The target is the flagellar protein FliT, from a bioreactor metagenome.

Target sequence: MKVEEIERLRYFLQEFREKTIEIINLLENEEYDKMDEALSEREEIINSIREINTENDIFKGLCVNLKIIPLEQKLNSMLNLKKVEIQQELNKINNKTSANKNYNKAFSVDSLYLSKKV

Starting nanobody, numbered sequentially along the chain: QVQLVESGGGSVQAGGSLRLSCAASGKTSSIKSMGWFRQAPGKEREGVAALLLKAGITYYADSVKGRFTVSLDNAKNTVYLQMNSLKPEDTALYYCAANIRVSDRVLTPSTYNYWGQGTQVTVSA

Predicted structure:
């Protein structure tokens, strides 16, 4: 029962990790046309995690063991790098509107924690 | 890209047992979960049992818990449904389904991408 819930949580956290790595690879390969689907799939995994009723300390422990935080930091760093690259291309065409500077798709472990608490 | 073929249906008296098989072929490495669904005449298709393939985690409808067991033969890409202590209300067309997305809603028909043709199970009183 409680062990079954922890096993389910571990499974979906592993899938979250794998999907996040997939998104990092899409960014590295500049496969932006596949990003919407991958982000949608990741959000479905987050929803599944949210529905699993576990103690906050157990959830945090699994995130540490699966190294979720370093992976999210890597994704955020890559998103920031890509945002700078896009802005530099826009500056070259003298199109310096602020429309694209909020291109950030920030996902974090804190967001997962908030989703679990809500 | 994924094909599913069910087998093992038939007629049995109440209290009897049947074992259904679902062989998956095609792009089977993309499958995240497989499930068994059933539809009786005049009723909506309902989830019976499902399995998350990578972890082997199983889900069962309340009406079949303790009587039905879902299992996987990884080598054959085949999912089984062992049905014991069958009742007349288990009479239905049984479908195998596969989902290529990660989801906790594994007993919900709308989450499944690929479906088999169905195999009839008839349980007489």
């Amino acid at each position: 029962m409680k062990v079954e819930e922890i096993e389910r949580l571990r499974y979906f956290l592993q899938e979250f990790r794998e999907k996040t790595i997939e998104i990092i690879n899409l960014l590295e390969n500049e496969e932006y046309d596949k990003m919407d689907e991958a982000l949608s799939e990741r959000e479905e995994i987050i929803n599944s995690i949210r529905e699993i009723n576990t103690e906050n300390d157990i959830f945090k422990g699994l995130c540490v063991n699966l190294k979720i935080i370093p992976l999210e930091q890597k994704l955020n760093s890559m998103l920031n790098l890509k945002k700078v690259e896009i802005q530099q291309e826009l500056n070259k065409i003298n199109n310096k509107t602020s429309a694209n500077k909020n291109y950030n798709k920030a996902f974090s472990v804190d967001s997962l924690y908030l989703s679990k608490k809500v | 890209q994924v094909q599913l073929v069910e087998s093992g249906g038939g007629s049995v008296q109440a209290g009897g047992s049947l074992r259904l098989s679902c062989a998956a072929s095609g792009k089977t490495s993309s499958i995240k979960s497989m499930g068994w669904f059933r539809q009786a005449p005049g009723k909506e298709r309902e989830g019976v049992a499902a399995l998350l393939l990578k972890a082997g985690i199983t889900y069962y409808a309340d009406s079949v818990k303790g009587r039905f067991t879902v299992s996987l033969d990884n080598a054959k890409n085949t999912v089984y449904l062992q049905m014991n202590s069958l009742k007349p209300e288990d009479t239905a067309l049984y479908y195998c389904a596969a989902n290529i997305r990660v989801s906790d809603r594994v007993l919900t028909p709308s989450t499944y991408n690929y479906w088999g043709q169905g195999t009839q199970v008839t349980v007489s009183a």

All structures and binding effects described here, however reasonable they look, are computed rather than measured.

The first round makes the swap K32Y in the binder's CDR1, and the modelled interface deteriorates relative to the starting baseline. K32 forms a salt bridge with target E15, whereas the tyrosine variant cannot be placed on the target with confidence. Losing the positive charge opposite a glutamate is a likely cause, and the swap is dropped.

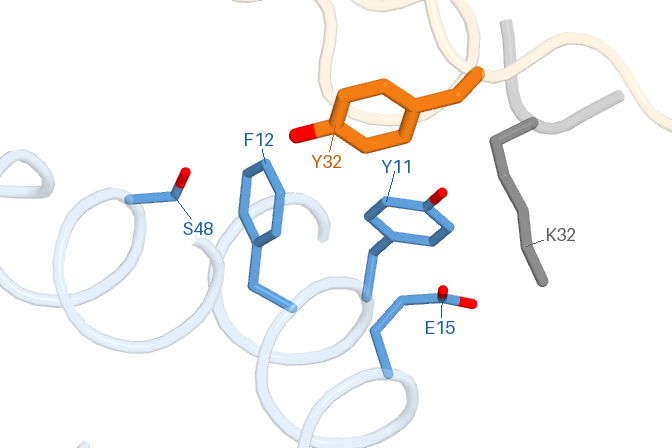
K32Y beside target Y11, F12, E15 and S48, with the old side chain in gray, the new one in orange and target residues in blue. In every panel, a dashed line is a polar contact in that particular model; only those that persist from model to model count as bonds in the text.

Round 2 pairs K32M with D104E in CDR3, a combination predicted to be deleterious. In the baseline, D104 forms a salt bridge with target R8, rests against target F12 and S48, and lies near the like charge of target E51. Glutamate lengthens this acid, while methionine removes the charge facing target E15. The variant has no reliable pose, and neither swap can be blamed alone.

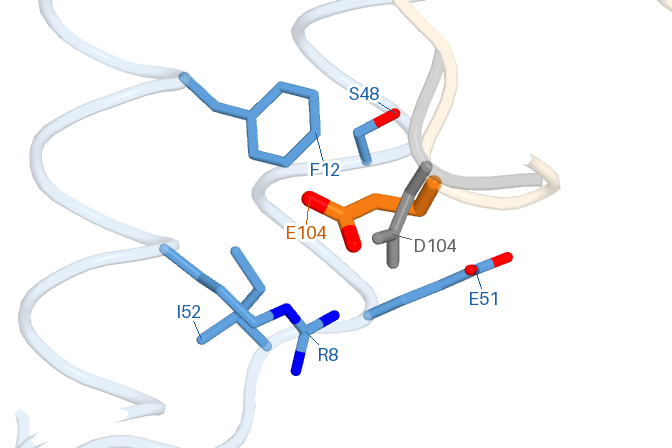
D104E, laid onto the earlier design's pose, with target R8, F12, S48, E51 and I52.

In round 3, the CDR3 swap R101H is inferior by the score. R101 forms salt bridges with target E37 and E44, hydrogen-bonds to target S40 and lies against target E41. Histidine is shorter and mostly uncharged, so it probably serves this acidic patch poorly, although its own position is uncertain.

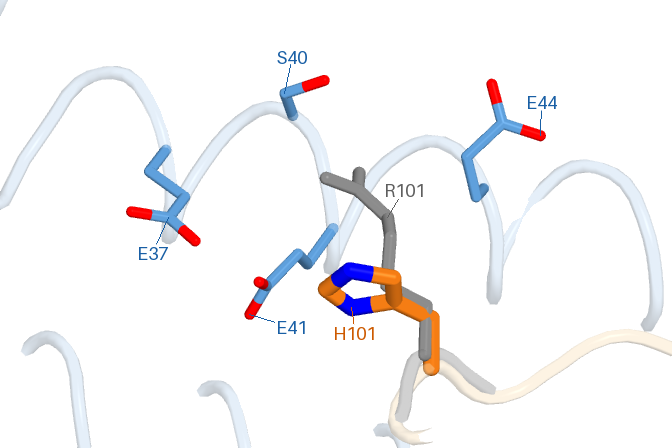
R101H with target E37, S40, E41 and E44.

Round 4 introduces V102R and D104W, which together are predicted to diminish binding. Binder V102 sits against target F12, E15 and I45, and D104 also touches F12. Two bulky replacements may crowd this surface, but no dependable pose emerges to confirm that or to separate their effects. The starting design remains the baseline.

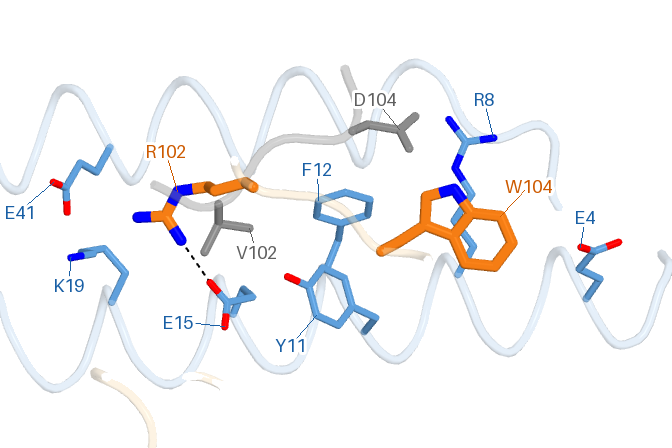
V102R and D104W with target E4, R8, Y11, F12, E15, K19 and E41.

With the CDR3 swaps V102A and T111I in round 5, the modelled interface improves greatly. Alanine keeps valine's contacts with target F12, E15 and I45, and I111 grazes target E44, where threonine had no lasting contact. Binder S103 now meets E44 and hydrogen-bonds to it, while binder Y59 loses its hydrogen bond to target R8. The smaller residue at 102 may let the loop settle more closely, but neither swap is tested alone. Both enter the baseline.

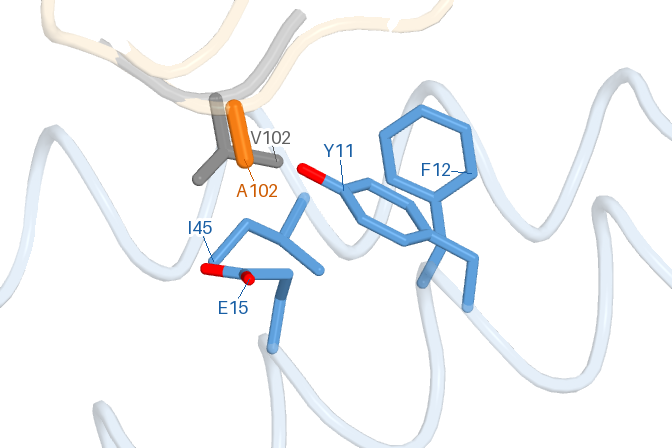
V102A with target Y11, F12, E15 and I45.

Round 6 tests S103N, which is predicted to be neutral. Serine's hydrogen bond to target E44 gives way to glancing contacts with target F12, E44 and S48. Meanwhile, binder D104 reaches target I52, and binder R105 gains a salt bridge with target E51. The gains and losses may cancel, and the baseline keeps serine.

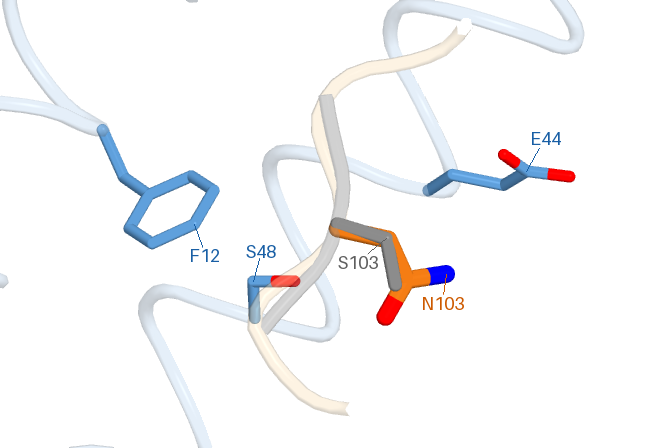
S103N with target F12, E44 and S48.

D104I, in round 7, is predicted to boost binding. Isoleucine gives up the salt bridge with target R8 but retains the packing against target F12 and S48 and the backbone hydrogen bond to S48, and it adds contacts with target E51 and I52. Binder R105 pairs with E51, although binder A102 loses touch with F12. A branched nonpolar side chain probably suits this partly hydrophobic spot and removes the repulsion between aspartate and E51. The swap is carried forward.

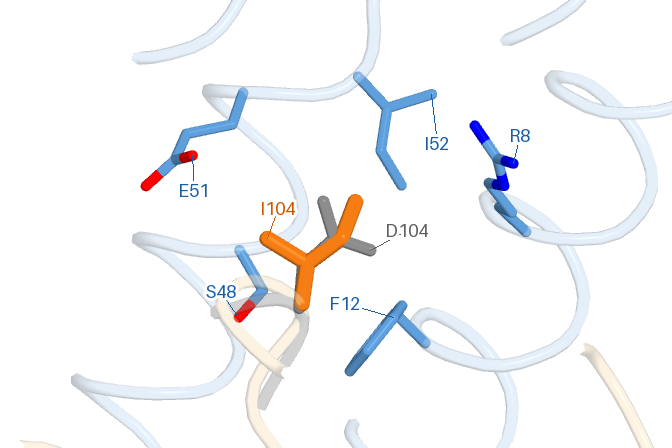
D104I with target R8, F12, S48, E51 and I52.

Round 8 makes L52I in the binder's CDR2, leaving the design about level by the score. Both isomers lie against target Y11 and F12, which suggests that these rings tolerate either shape. Binder K54 loses its salt bridge with target E15, and binder I57 its contact with Y11, at no evident net cost. Leucine stays.

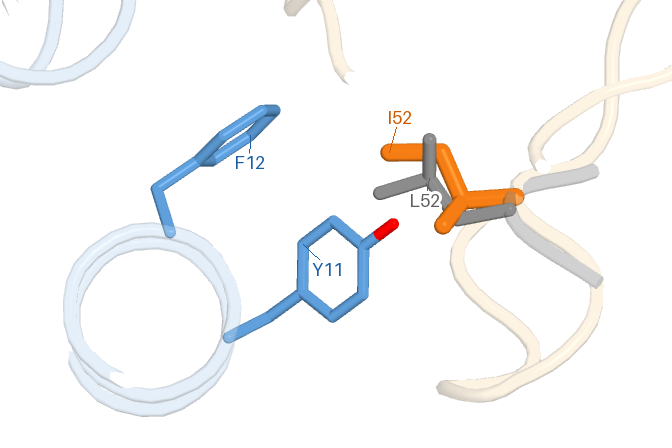
Binder L52I with target Y11 and F12.

The modelled interface deteriorates with R101G in round 9. Arginine engages target E37, S40, E41 and E44 through salt bridges, hydrogen bonds and packing, whereas glycine holds no stable contact. Binder A102 regains target F12, but this apparently cannot make up for leaving the acidic patch without its positive partner.

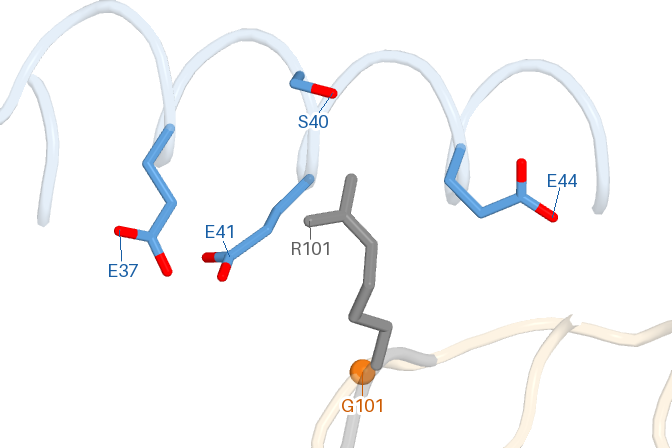
R101G with target E37, S40, E41 and E44.

Round 10 combines I57R in CDR2 with R101P and is predicted to be strongly deleterious. Binder I57 rests on target R8 and Y11, so arginine there could bring like charges together. Proline removes the salt bridges of R101 and may also distort CDR3. With no trustworthy pose, the damage cannot be divided between them, and both swaps are discarded.

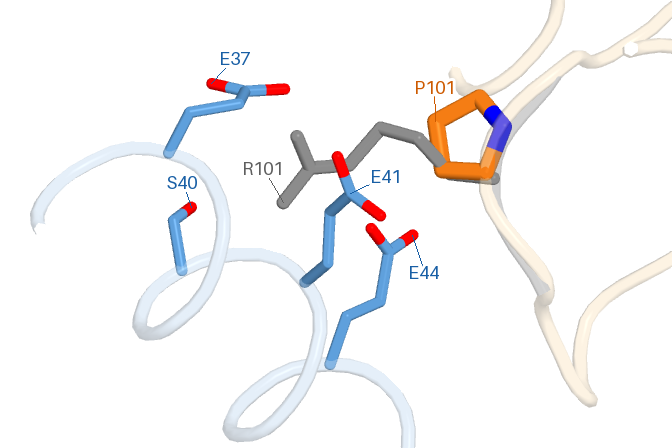
R101P, laid onto the earlier design's pose, with target E37, S40, E41 and E44.

In round 11, the CDR3 swap N99Y is superior by the score. Asparagine makes no persistent contact, but tyrosine lies against target E44 and hydrogen-bonds to it. Binder R101 also gains packing against E44 while losing its hydrogen bond to the backbone of target S40, and binder A102 recovers target F12. The longer side chain, with its polar tip, seems to span a gap that asparagine cannot. Y99 joins the baseline.

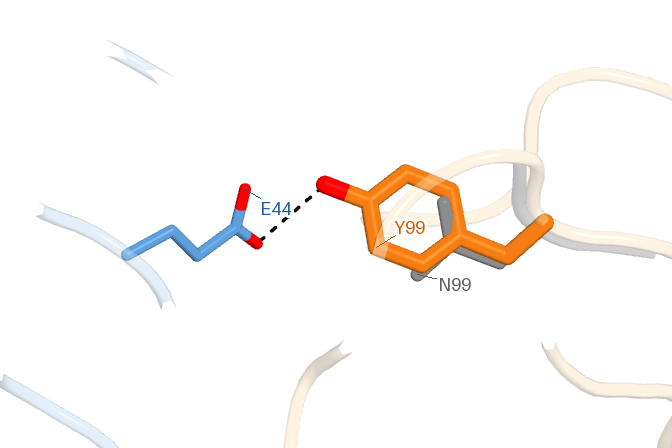
N99Y with target E44.

Round 12 tries L52Y in the binder, and the swap is predicted to diminish binding. Like leucine, tyrosine touches target Y11 and F12, and binder A102 gains contact with Y11. However, binder K54 comes away from Y11, binder T58 loses a backbone hydrogen bond to target R8, and binder S103 no longer rests on target E44. The larger ring may displace its neighbours.

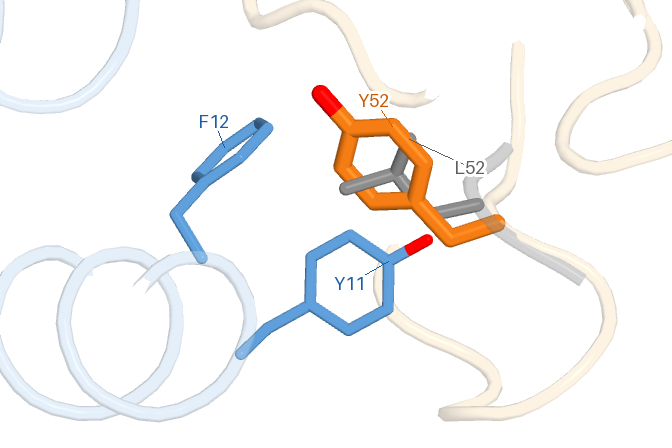
Binder L52Y with target Y11 and F12.

With R105T in round 13, the modelled interface deteriorates sharply. This CDR3 arginine lies along target E51 and forms a salt bridge with it, while threonine makes no consistent contact. Other contacts shift too: the salt bridge to target E41 passes from binder R101 to K32, and binder A102 trades target F12 for Y11. The long, positive side chain probably anchors this end of the loop.

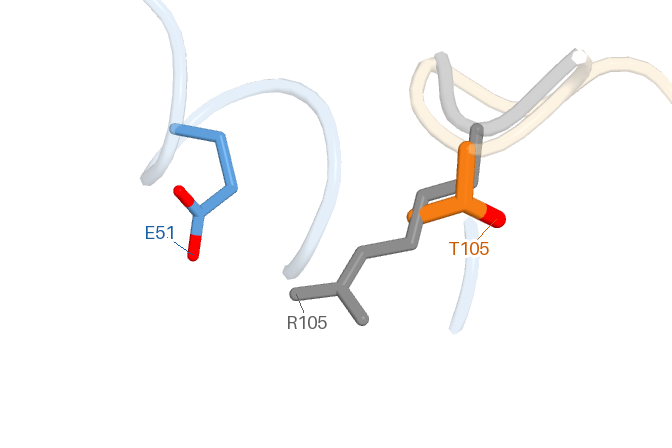
R105T with target E51.

Round 14 makes Y59K in CDR2, which is inferior by the score. The tyrosine ring lies against target R8, but lysine only brushes it. Binder T58 also loses its backbone hydrogen bond to R8, and binder K54 its packing against target Y11. An aromatic ring is plausibly a better neighbour for arginine than another positive charge.

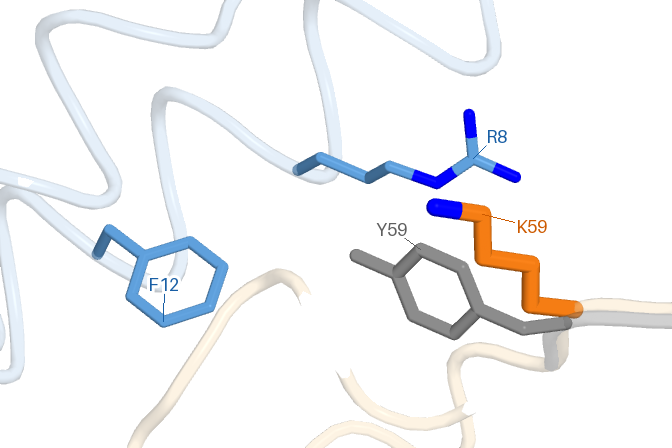
Y59K with target R8 and F12.

I57Q, in round 15, is predicted to diminish binding greatly. Glutamine preserves the contacts with target R8 and Y11 and even adds a hydrogen bond to the backbone of target E7. Elsewhere, binder K32 leaves target E15 for E41 and approaches the like charge of target K19, binder R101 loses its salt bridge with E41, and binder A102 shifts from target F12 to Y11. The local contacts do not explain so large a loss, though this wider rearrangement might.

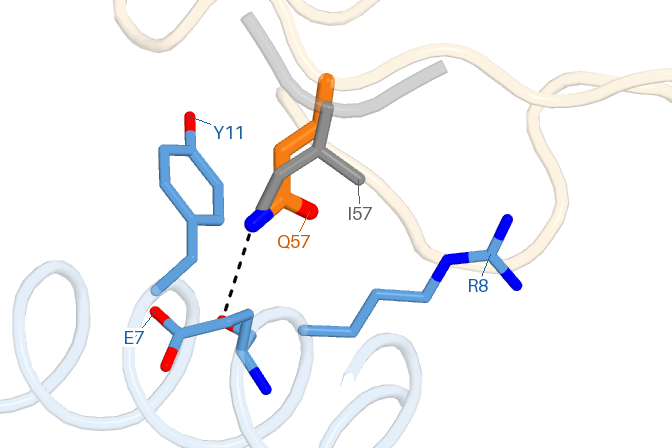
I57Q with target E7, R8 and Y11.

The best design overall is the baseline from round 11, carrying N99Y, V102A, D104I and T111I. It is far superior to the start by the score, and its interface is predicted with confidence.

Final sequence: QVQLVESGGGSVQAGGSLRLSCAASGKTSSIKSMGWFRQAPGKEREGVAALLLKAGITYYADSVKGRFTVSLDNAKNTVYLQMNSLKPEDTALYYCAAYIRASIRVLTPSIYNYWGQGTQVTVSA

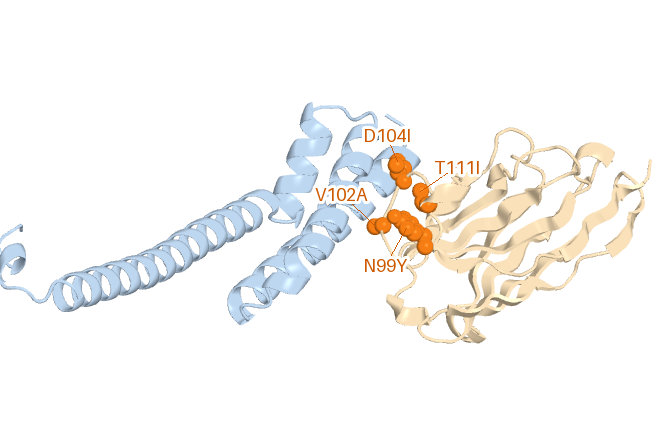
The final complex, with the target in pale blue, the binder in pale orange and the side chains that differ from the start as orange spheres.

Against this target, the predictions favor long, positive binder side chains facing the glutamates: R101 at target E37, E41 and E44, R105 at target E51, and K32 at target E15. Binder K54, never varied, pairs with target E15 and E18, and a tyrosine at binder position 99 adds a hydrogen bond to target E44. Around target R8, Y11 and F12, the predictions favor small or medium aliphatic residues, namely binder L52 (or isoleucine), I57, A102 and I104, with the ring of binder Y59 against R8. The support for A102 is shared with I111. Swaps to avoid in the binder are those that remove the charge at 32, 101 or 105, or that place an acid at 104, tyrosine at 52, glutamine at 57, lysine at 59, or bulky residues at both 102 and 104.